# Substitutions in an antibody Fv modelled against a Burkholderiaceae protein

The target was a Burkholderiaceae protein annotated as containing a bacterial bifunctional deaminase-reductase C-terminal domain: MHFQPDLNPNLNAITSCDENAIKVNNIPFASSIWVTPEGAVQTLTAHSIADLTGELFEAVSKATPEVVLIGTGVRQHFLHPVLLAPLTQARIGVECMSSDAACRTYNVLMSEGRRVLALILLPN

The starting design was an antibody Fv: VH: EVQLVESGGGLVQPGGSLRLSCAASGFTISSFLIHWVRQSPGKGLEWVARIDPSDGDTRYADSVKGRFTISADTSKNTAYLQMNSLRAEDTAIYYCSRSDVFAGSALDYWGQGTLVTVSS VL: DIQMTQSPILLSASVGDRVTITCRASQDIGNALAWYQQRTNGSPRLLIYSASNLQSGVPSRFSGSRSGTDFTLTISSLQPEDIADYYCQQTALTPWTFGAGTKVEIK

Here is the predicted structure of the unmutated complex.
């Protein structure tokens, strides 16, 4: 899936997402990623929702995003509520959806100037 | 090459104090979580504490809260465990280890350990 | 706190045998489970992370699997250098907790 995000060259825009890679500013990542509008893209070893840990979500909370998107792969999956506790205790909104939907939603929020953080699993 | 080297162990009386050091090389500690894990014959492996050196965030096991303080000095690439009000049950080999929140949070490298003996 | 129940405590086997060690979590931890090897007078060494991923430099005879809250470490063909203690650890939530260990020896 190719995306046509806002043309701000200083922001991380997701330009494509498929089973092999997620591209940020046309740079391919052959892994799951952590992406914010600014800063370096982080790669994740997680392949599925079951690989996500509470320690990761504590790190997400400390980044103080306004909203968190979780792209759960090809299909939407639910996370165990205990893993999300660091986010809910900090009153950070979290949305789970398919990885393709997360890519599109991230680009919209990023273009609106929102402090969005996306954890996106490869859709494979 | 990734290495963690513990030091500062020794013999101490109950109620005493010790400070352990964990010198890291081959990686920057601010990119990882740094942990202390101890091992004793009676309790096996027991997680003690961890720190995120990038922001100073800490977590402690209930058995050590209020007595132990984990800290880090990123300029020296070194973590520390200040142990106060030591008890006999704190006798153990203390290991330093690291985890990567982006890579499944397992303890992928361990130091050689330093022995702490709290004699009655 | 999440309890990790590891069995057996002691395992005696011959060189070449298939060896299986199990660990049960007291609640659902997903794949947040690691396996460690500790040889006599050595430090723990990571073997398996995220339940089934082999750590770099670890021989391929080691493997891990999960069924619900039950986790298994398998050594497909036991070698003399595999004499060690083995521990599971959950990595899902603080406090991180370990199994009590399994001693593997050659009979």
């Amino acid at each position: 899936m190719h995306f046509q995000p806002d043309l701000n060259p200083n922001l991380n825009a997701i330009t494509s997402c498929d089973e092999n890679a997620i591209k940020v500013n046309n740079i391919p990542f052959a892994s799951s990623i952590w992406v914010t509008p600014e800063g370096a893209v982080q790669t994740l070893t997680a392949h599925s929702i079951a690989d996500l840990t509470g320690e990761l979500f504590e790190a997400v909370s400390k980044a103080t995003p306004e909203v968190v998107l979780i792209g759960t792969g090809v299909r939407q999956h639910f996370l165990h509520p205990v893993l999300l506790a660091p986010l809910t205790q900090a009153r950070i909104g979290v949305e789970c959806m398919s990885s393709d939907a997360a890519c599109r939603t991230y680009n919209v929020l990023m273009s609106e100037g929102r402090r969005v953080l996306a954890l996106i699993l490869l859709p494979n | 090459e990734v290495q963690l080297v513990e030091s500062g162990g020794g013999l101490v009386q109950p109620g005493g104090s010790l400070r352990l050091s964990c010198a890291a090389s081959g990686f920057t500690i601010s990119s990882f979580l740094i942990h202390w894990v101890r091992q004793s014959p009676g309790k096996g492996l027991e997680w003690v504490a961890r720190i995120d050196p990038s922001d100073g965030d800490t977590r402690y096991a209930d058995s050590v809260k209020g007595r132990f303080t984990i800290s880090a000095d990123t300029s020296k690439n070194t973590a520390y465990l200040q142990m106060n009000s030591l008890r006999a049950e704190d006798t153990a080999i203390y290991y330093c280890s690291r985890s990567d929140v982006f890579a499944g949070s397992a303890l992928d490298y361990w130091g050689q350990g330093t022995l702490v003996t709290v004699s009655s | 706190d999440i309890q990790m129940t590891q069995s057996p405590i002691l395992l005696s086997a011959s060189v070449g045998d298939r060896v299986t060690i199990t660990c049960r979590a007291s609640q659902d931890i997903g794949n947040a489970l690691a396996w460690y090897q500790q040889r006599t007078n050595g430090s723990p060494r990571l073997l398996i992370y995220s339940a089934s991923n082999l750590q770099s430099g670890v021989p391929s005879r080691f493997s891990g699997s999960r069924s619900g809250t039950d986790f298994t470490l398998t050594i497909s063909s036991l070698q003399p250098e595999d004499i060690a203690d083995y521990y599971c650890q959950q990595t899902a939530l603080t406090p991180w907790t370990f199994g009590a260990g399994t001693k593997v020896e050659i009979k």

The site centred on helical residues between Ala50 and Lys62, bordered by Trp34, the loop from Gln42 to Thr45, and His80, Val82 and Leu83. Binder residues are labelled VH or VL and numbered sequentially along each chain; unlabelled residues are the target's. All structures and binding outcomes were predicted, not measured. Each step was compared with the reference, the best design up to that point.

## Serine in place of VH Asp57

The model returned greatly improved binding, and this variant became the reference. A salt bridge and packing against Lys62 gave way to a hydrogen bond. Since VH Asp52 and VH Asp55 already paired with that lysine, serine may have relieved crowding of negative charge in CDR-H2.

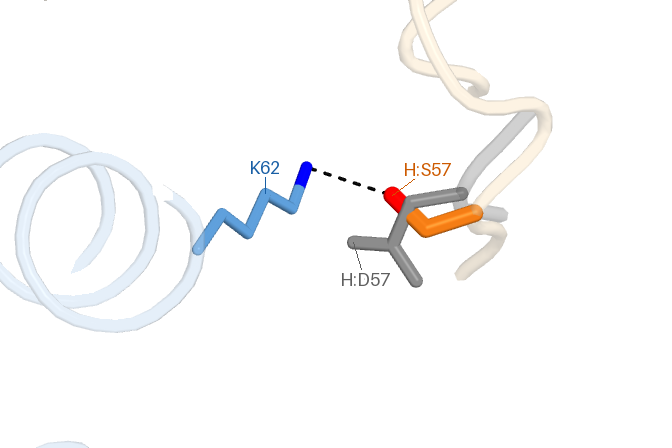
Serine in place of VH Asp57 beside Lys62, with the old side chain gray, the new one orange and target residues blue. These views use one predicted model apiece and draw its polar contacts as dashes; some don't hold up in repeat predictions, and the text doesn't count them.

## Phenylalanine in place of VH Leu33, isoleucine in place of VH Arg50 and VL Thr94

Predicted affinity fell far below the reference, and no reliable pose emerged. VH Leu33 had packed against Glu55, which VL Thr94 only grazed, while VH Arg50 had formed salt bridges with Glu55 and Glu58. Losing that positive charge was a plausible cause, but it was not tested alone.

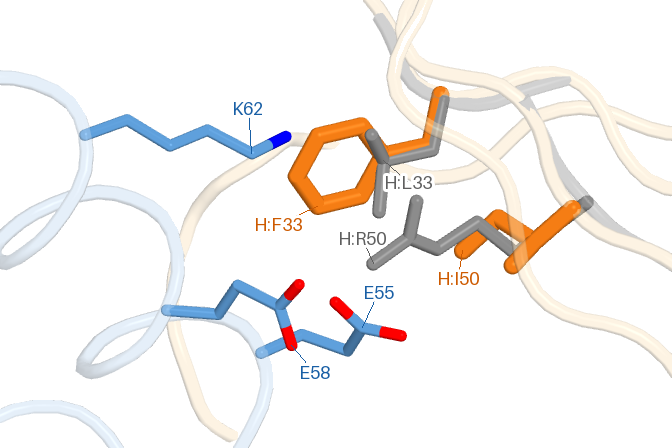
Phenylalanine at VH 33 and isoleucine at VH 50, overlaid on the earlier pose near Glu55, Glu58 and Lys62.

## Alanine in place of VH Asp52, serine in place of VH Gly104, phenylalanine in place of VL Asn31

Swapped into the reference, these substitutions severely impaired modelled binding and left the pose uncertain. VH Asp52 had paired with Lys62, VL Asn31 had hydrogen-bonded to Ala50 and Asp51, and VH Gly104 had brushed Thr45 and Thr53. Neither alanine nor phenylalanine has a polar side chain to continue such pairing, though the blame could not be apportioned.

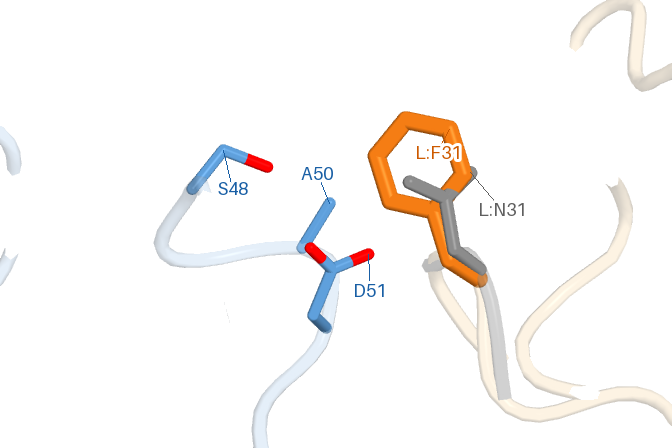
Phenylalanine in place of VL Asn31, overlaid on the earlier pose near Ser48, Ala50 and Asp51.

## Leucine in place of VL Ala92

The prediction was improved binding, and leucine was carried forward. The backbone hydrogen bond to Gly54 persisted. Elsewhere, VH Val101 gained packing on Leu56 and VL Trp96 lost its packing on Glu55. The longer side chain may have subtly reseated the Fv, but its own contacts did not explain the gain.

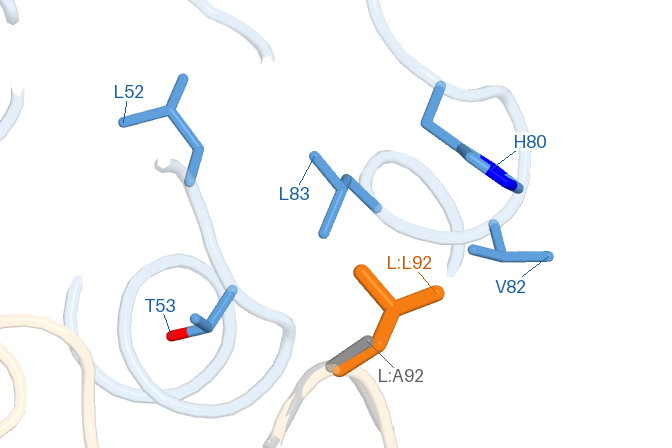
Leucine in place of VL Ala92 near Thr53, His80, Val82 and Leu83.

## Glycine in place of VH Ser57, aspartate in place of VH Phe102, valine in place of VL Ile29

Computed affinity dropped sharply. VH Phe102 had lain against Trp34, Gln42, Leu44 and Leu56, whereas aspartate only hydrogen-bonded to Thr45 and Ala46. Glycine gave up the bond to Lys62, valine lost a faint contact with Ala50, and VH Val101 and VH Ser105 loosened from Glu55 and Thr53, respectively. Removing the ring from a largely hydrophobic patch was a likely, though unisolated, contributor.

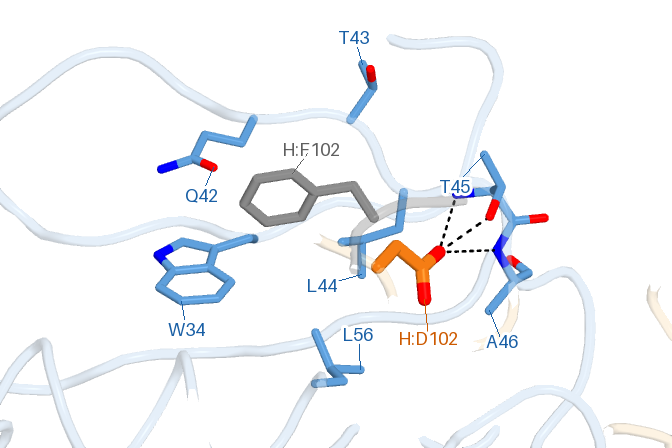
Aspartate in place of VH Phe102 among Trp34, Gln42, Leu44, Thr45 and Leu56.

## Threonine in place of VH Val101

Introduced into the reference, threonine greatly weakened predicted binding. Valine had packed on Glu55 and Leu56; threonine held no steady contact, and VH Ser105 stopped packing on Thr53. Because the two side chains are similar in size, the position appeared intolerant of polarity.

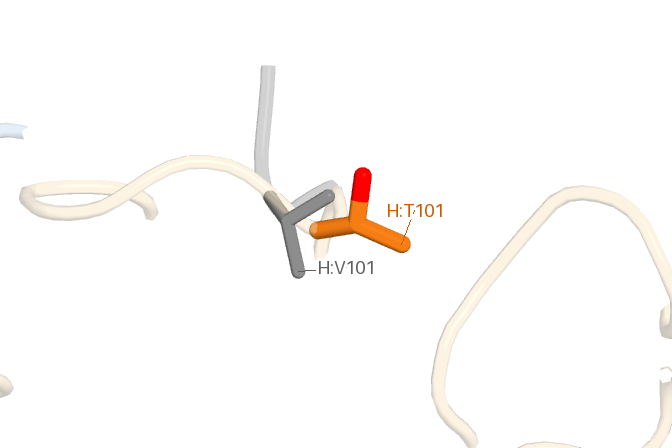
Threonine in place of VH Val101, with the old binder overlaid on the new pose.

## Tyrosine in place of VH Phe102, tryptophan in place of VL Ser50, alanine in place of VL Leu93

The model gave much poorer binding and no dependable pose. Tyrosine added a hydroxyl to the ring that had packed on Trp34 and Leu44, tryptophan added bulk where serine had skimmed Asp51, and alanine truncated a side chain that had rested on Val82. Any of them could have been responsible.

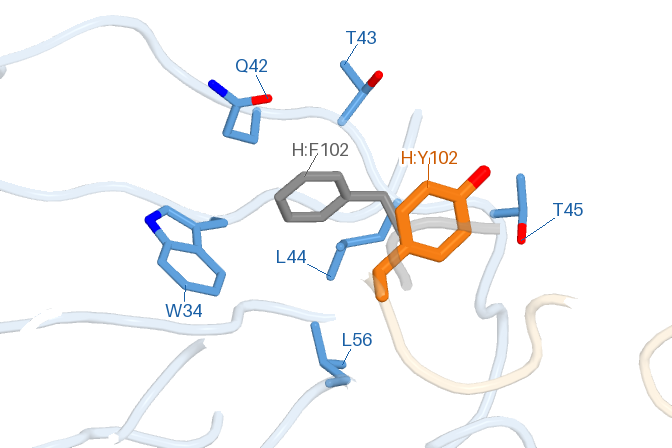
Tyrosine in place of VH Phe102, overlaid on the earlier pose near Trp34, Gln42, Leu44 and Leu56.

## Arginine in place of VH Val101

Predicted affinity was greatly diminished. Despite its charge, arginine formed no lasting contact with Glu55 or any other target residue. Neighbouring VH Phe102 lost its backbone bond to Thr45 and its packing on Leu56, and VL Asn31 no longer packed on Asp51. A long, charged side chain apparently could not occupy valine's niche.

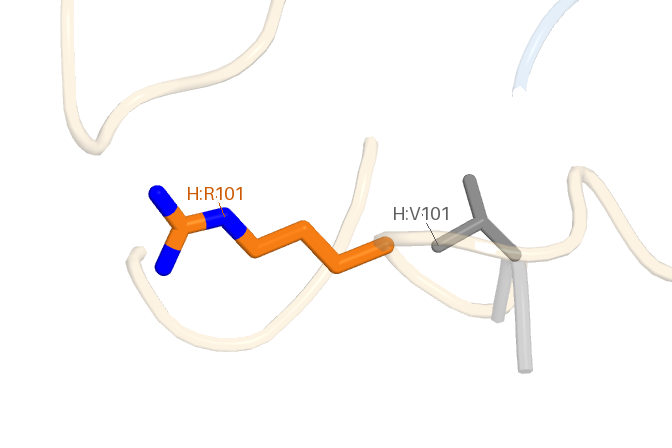
Arginine in place of VH Val101, with the old binder overlaid on the new pose.

## Tryptophan in place of VL Leu93

Placed in the reference, tryptophan markedly impaired computed binding. It still packed on Val82, but the pose shifted, and packing of VH Val101 on Leu56 and of VH Ser105 on Thr53 disappeared. The larger ring probably levered the Fv out of position.

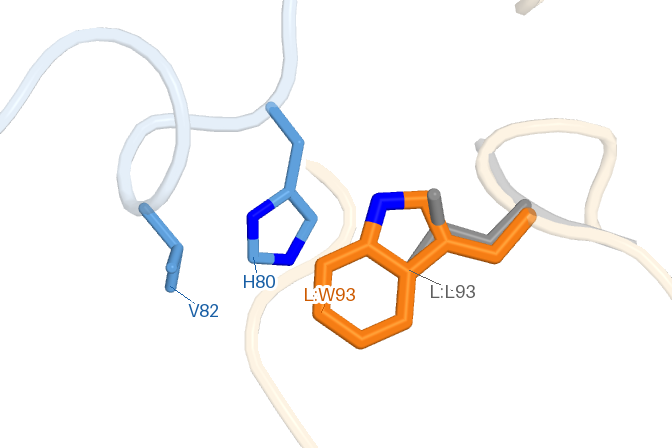
Tryptophan in place of VL Leu93 near His80 and Val82, with the old binder overlaid on the new pose.

## Isoleucine in place of VH Leu33, lysine in place of VH Gly104, methionine in place of VL Ile29

The prediction was far weaker binding. Isoleucine only grazed Glu55, where leucine had packed, lysine scarcely reached Thr45, and methionine lost the light contact with Ala50. VL Asn31 also stopped packing on Asp51. Yet VH Ser99 and VL Trp96 gained contact with Glu55, and VH Ala103 with Thr45, so the contacts did not readily explain so large a decline.

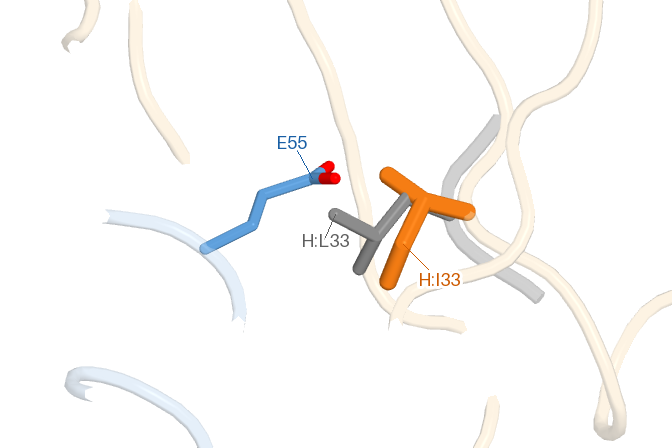
Isoleucine in place of VH Leu33 beside Glu55.

## Serine in place of VH Asp55

Modelled affinity fell steeply, and the complex could not be placed with confidence. The aspartate had packed against Lys62 and formed a salt bridge with it. The same exchange had helped at VH 57, suggesting that these aspartates were not equivalent and that this one was needed, at least once the other had gone.

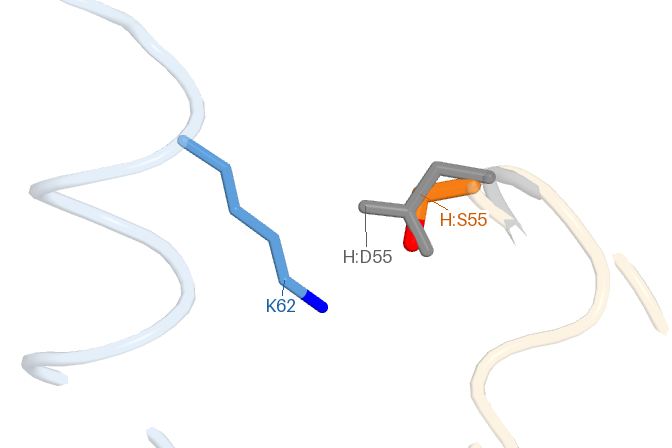
Serine in place of VH Asp55, overlaid on the earlier pose beside Lys62.

## Serine in place of VL Thr91

Swapped into the reference, serine left predicted binding essentially unaltered and was not adopted at this step. Threonine had made only glancing contact with Thr53, as serine did with Thr53 and Gly54, so the missing methyl group seemed to matter little.

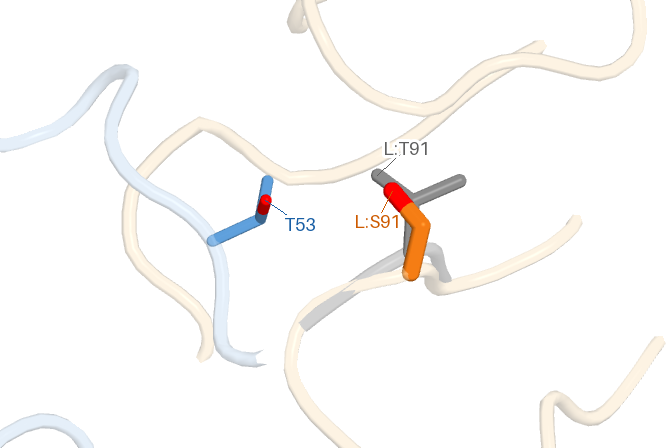
Serine in place of VL Thr91 beside Thr53.

## Proline in place of VL Ala32, serine in place of VL Thr91, arginine in place of VL Trp96

The model returned improved binding, and all three substitutions entered the reference. Proline packed on Thr53, which alanine had only brushed, and arginine turned a marginal contact with Glu55 into a salt bridge. VH Ser99 and VH Ser105 gained hydrogen bonds to Glu55, and VH Arg50 no longer lay close to the like-charged Lys62, although VH Val101 and VH Phe102 stopped packing on Leu56. Serine had been neutral alone, so proline, arginine or the combination probably supplied the gain.

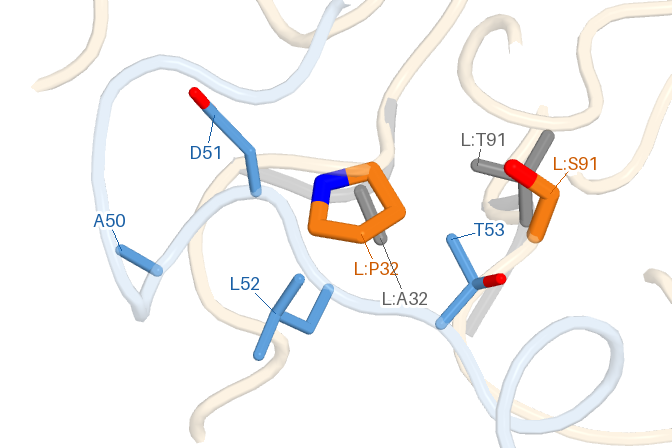
Proline at VL 32 and serine at VL 91 near Ala50, Asp51, Leu52 and Thr53.

## Asparagine in place of VH Val101

Computed affinity was far lower than that of the reference. Asparagine gave up valine's packing on Glu55 and merely brushed Ala59. VH Leu33 and VH Ser99 also lost their hold on Glu55, as did VH Phe102 on Leu44. As with threonine and arginine, a polar side chain here seemed to unsettle its neighbours.

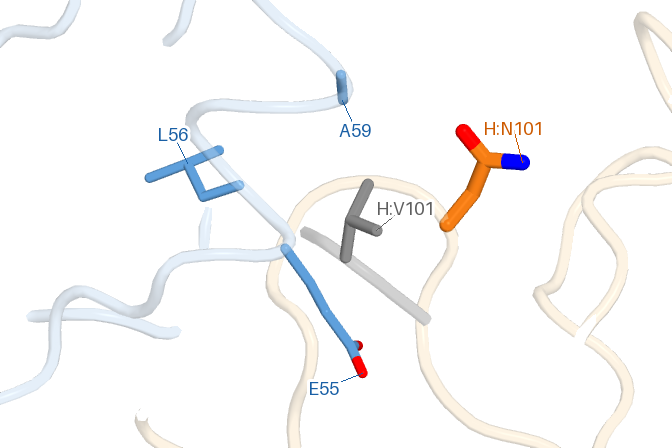
Asparagine in place of VH Val101 near Glu55, Leu56 and Ala59.

## Glutamine in place of VL Leu92

Introduced into the reference, glutamine did not appreciably alter predicted binding, and leucine stayed. By this stage leucine packed on His80, Val82 and Leu83. Glutamine kept only the Leu83 packing and the backbone bond to Gly54, while VH Ser99 lost its bond to Glu55. Side-chain length may therefore have mattered more here than hydrophobicity.

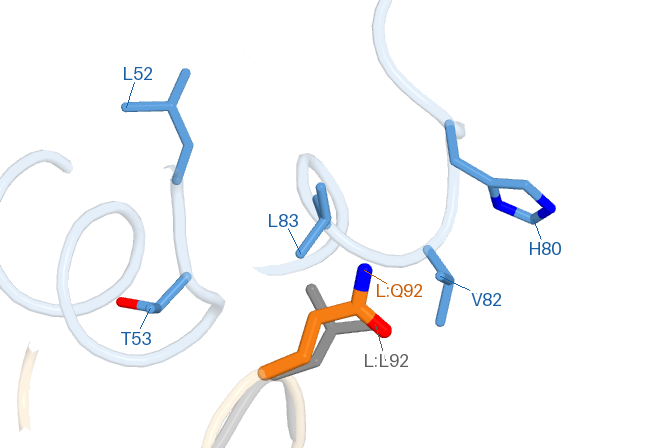
Glutamine in place of VL Leu92 near His80, Val82 and Leu83.

## The resulting design and the preferences of the site

The best design carried VH Ser57 with VL Pro32, Ser91, Leu92 and Arg96, and was predicted, with a confident interface, to bind far better than the starting Fv: VH: EVQLVESGGGLVQPGGSLRLSCAASGFTISSFLIHWVRQSPGKGLEWVARIDPSDGSTRYADSVKGRFTISADTSKNTAYLQMNSLRAEDTAIYYCSRSDVFAGSALDYWGQGTLVTVSS VL: DIQMTQSPILLSASVGDRVTITCRASQDIGNPLAWYQQRTNGSPRLLIYSASNLQSGVPSRFSGSRSGTDFTLTISSLQPEDIADYYCQQSLLTPRTFGAGTKVEIK

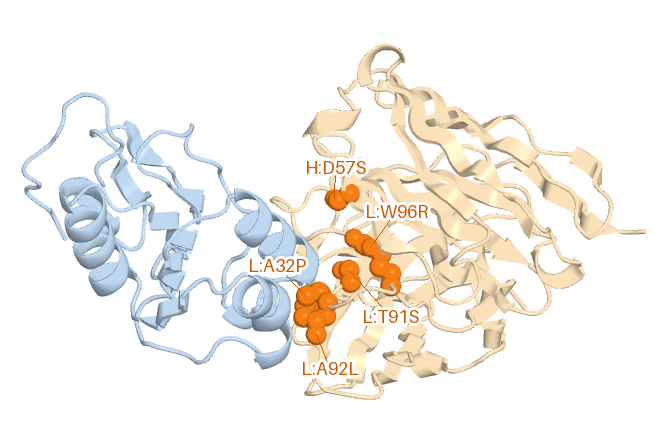
The final complex, with the target pale blue, the binder pale orange and side chains differing from the start as orange spheres.

The predictions favored complementary charge along the target helix. Glu55 was met by VH Arg50 and VL Arg96, supported by serine hydroxyls, and VH Arg50 also reached Glu58. Lys62 was best served by aspartates at VH 52 and 55 with a neutral serine at VH 57.

They also favored closely fitted nonpolar side chains: valine at VH 101 against Glu55, leucine at VL 93 against Val82 and, on evidence from combined substitutions only, phenylalanine at VH 102 against Trp34 and Leu44. VL Asn31 and VL Pro32 covered Ala50, Asp51 and Thr53, while VL 92 accepted leucine or glutamine and VL 91 serine or threonine. The changes they most clearly disfavored were polar or charged residues at VH 101, tryptophan at VL 93 and loss of the carboxylate at VH 55.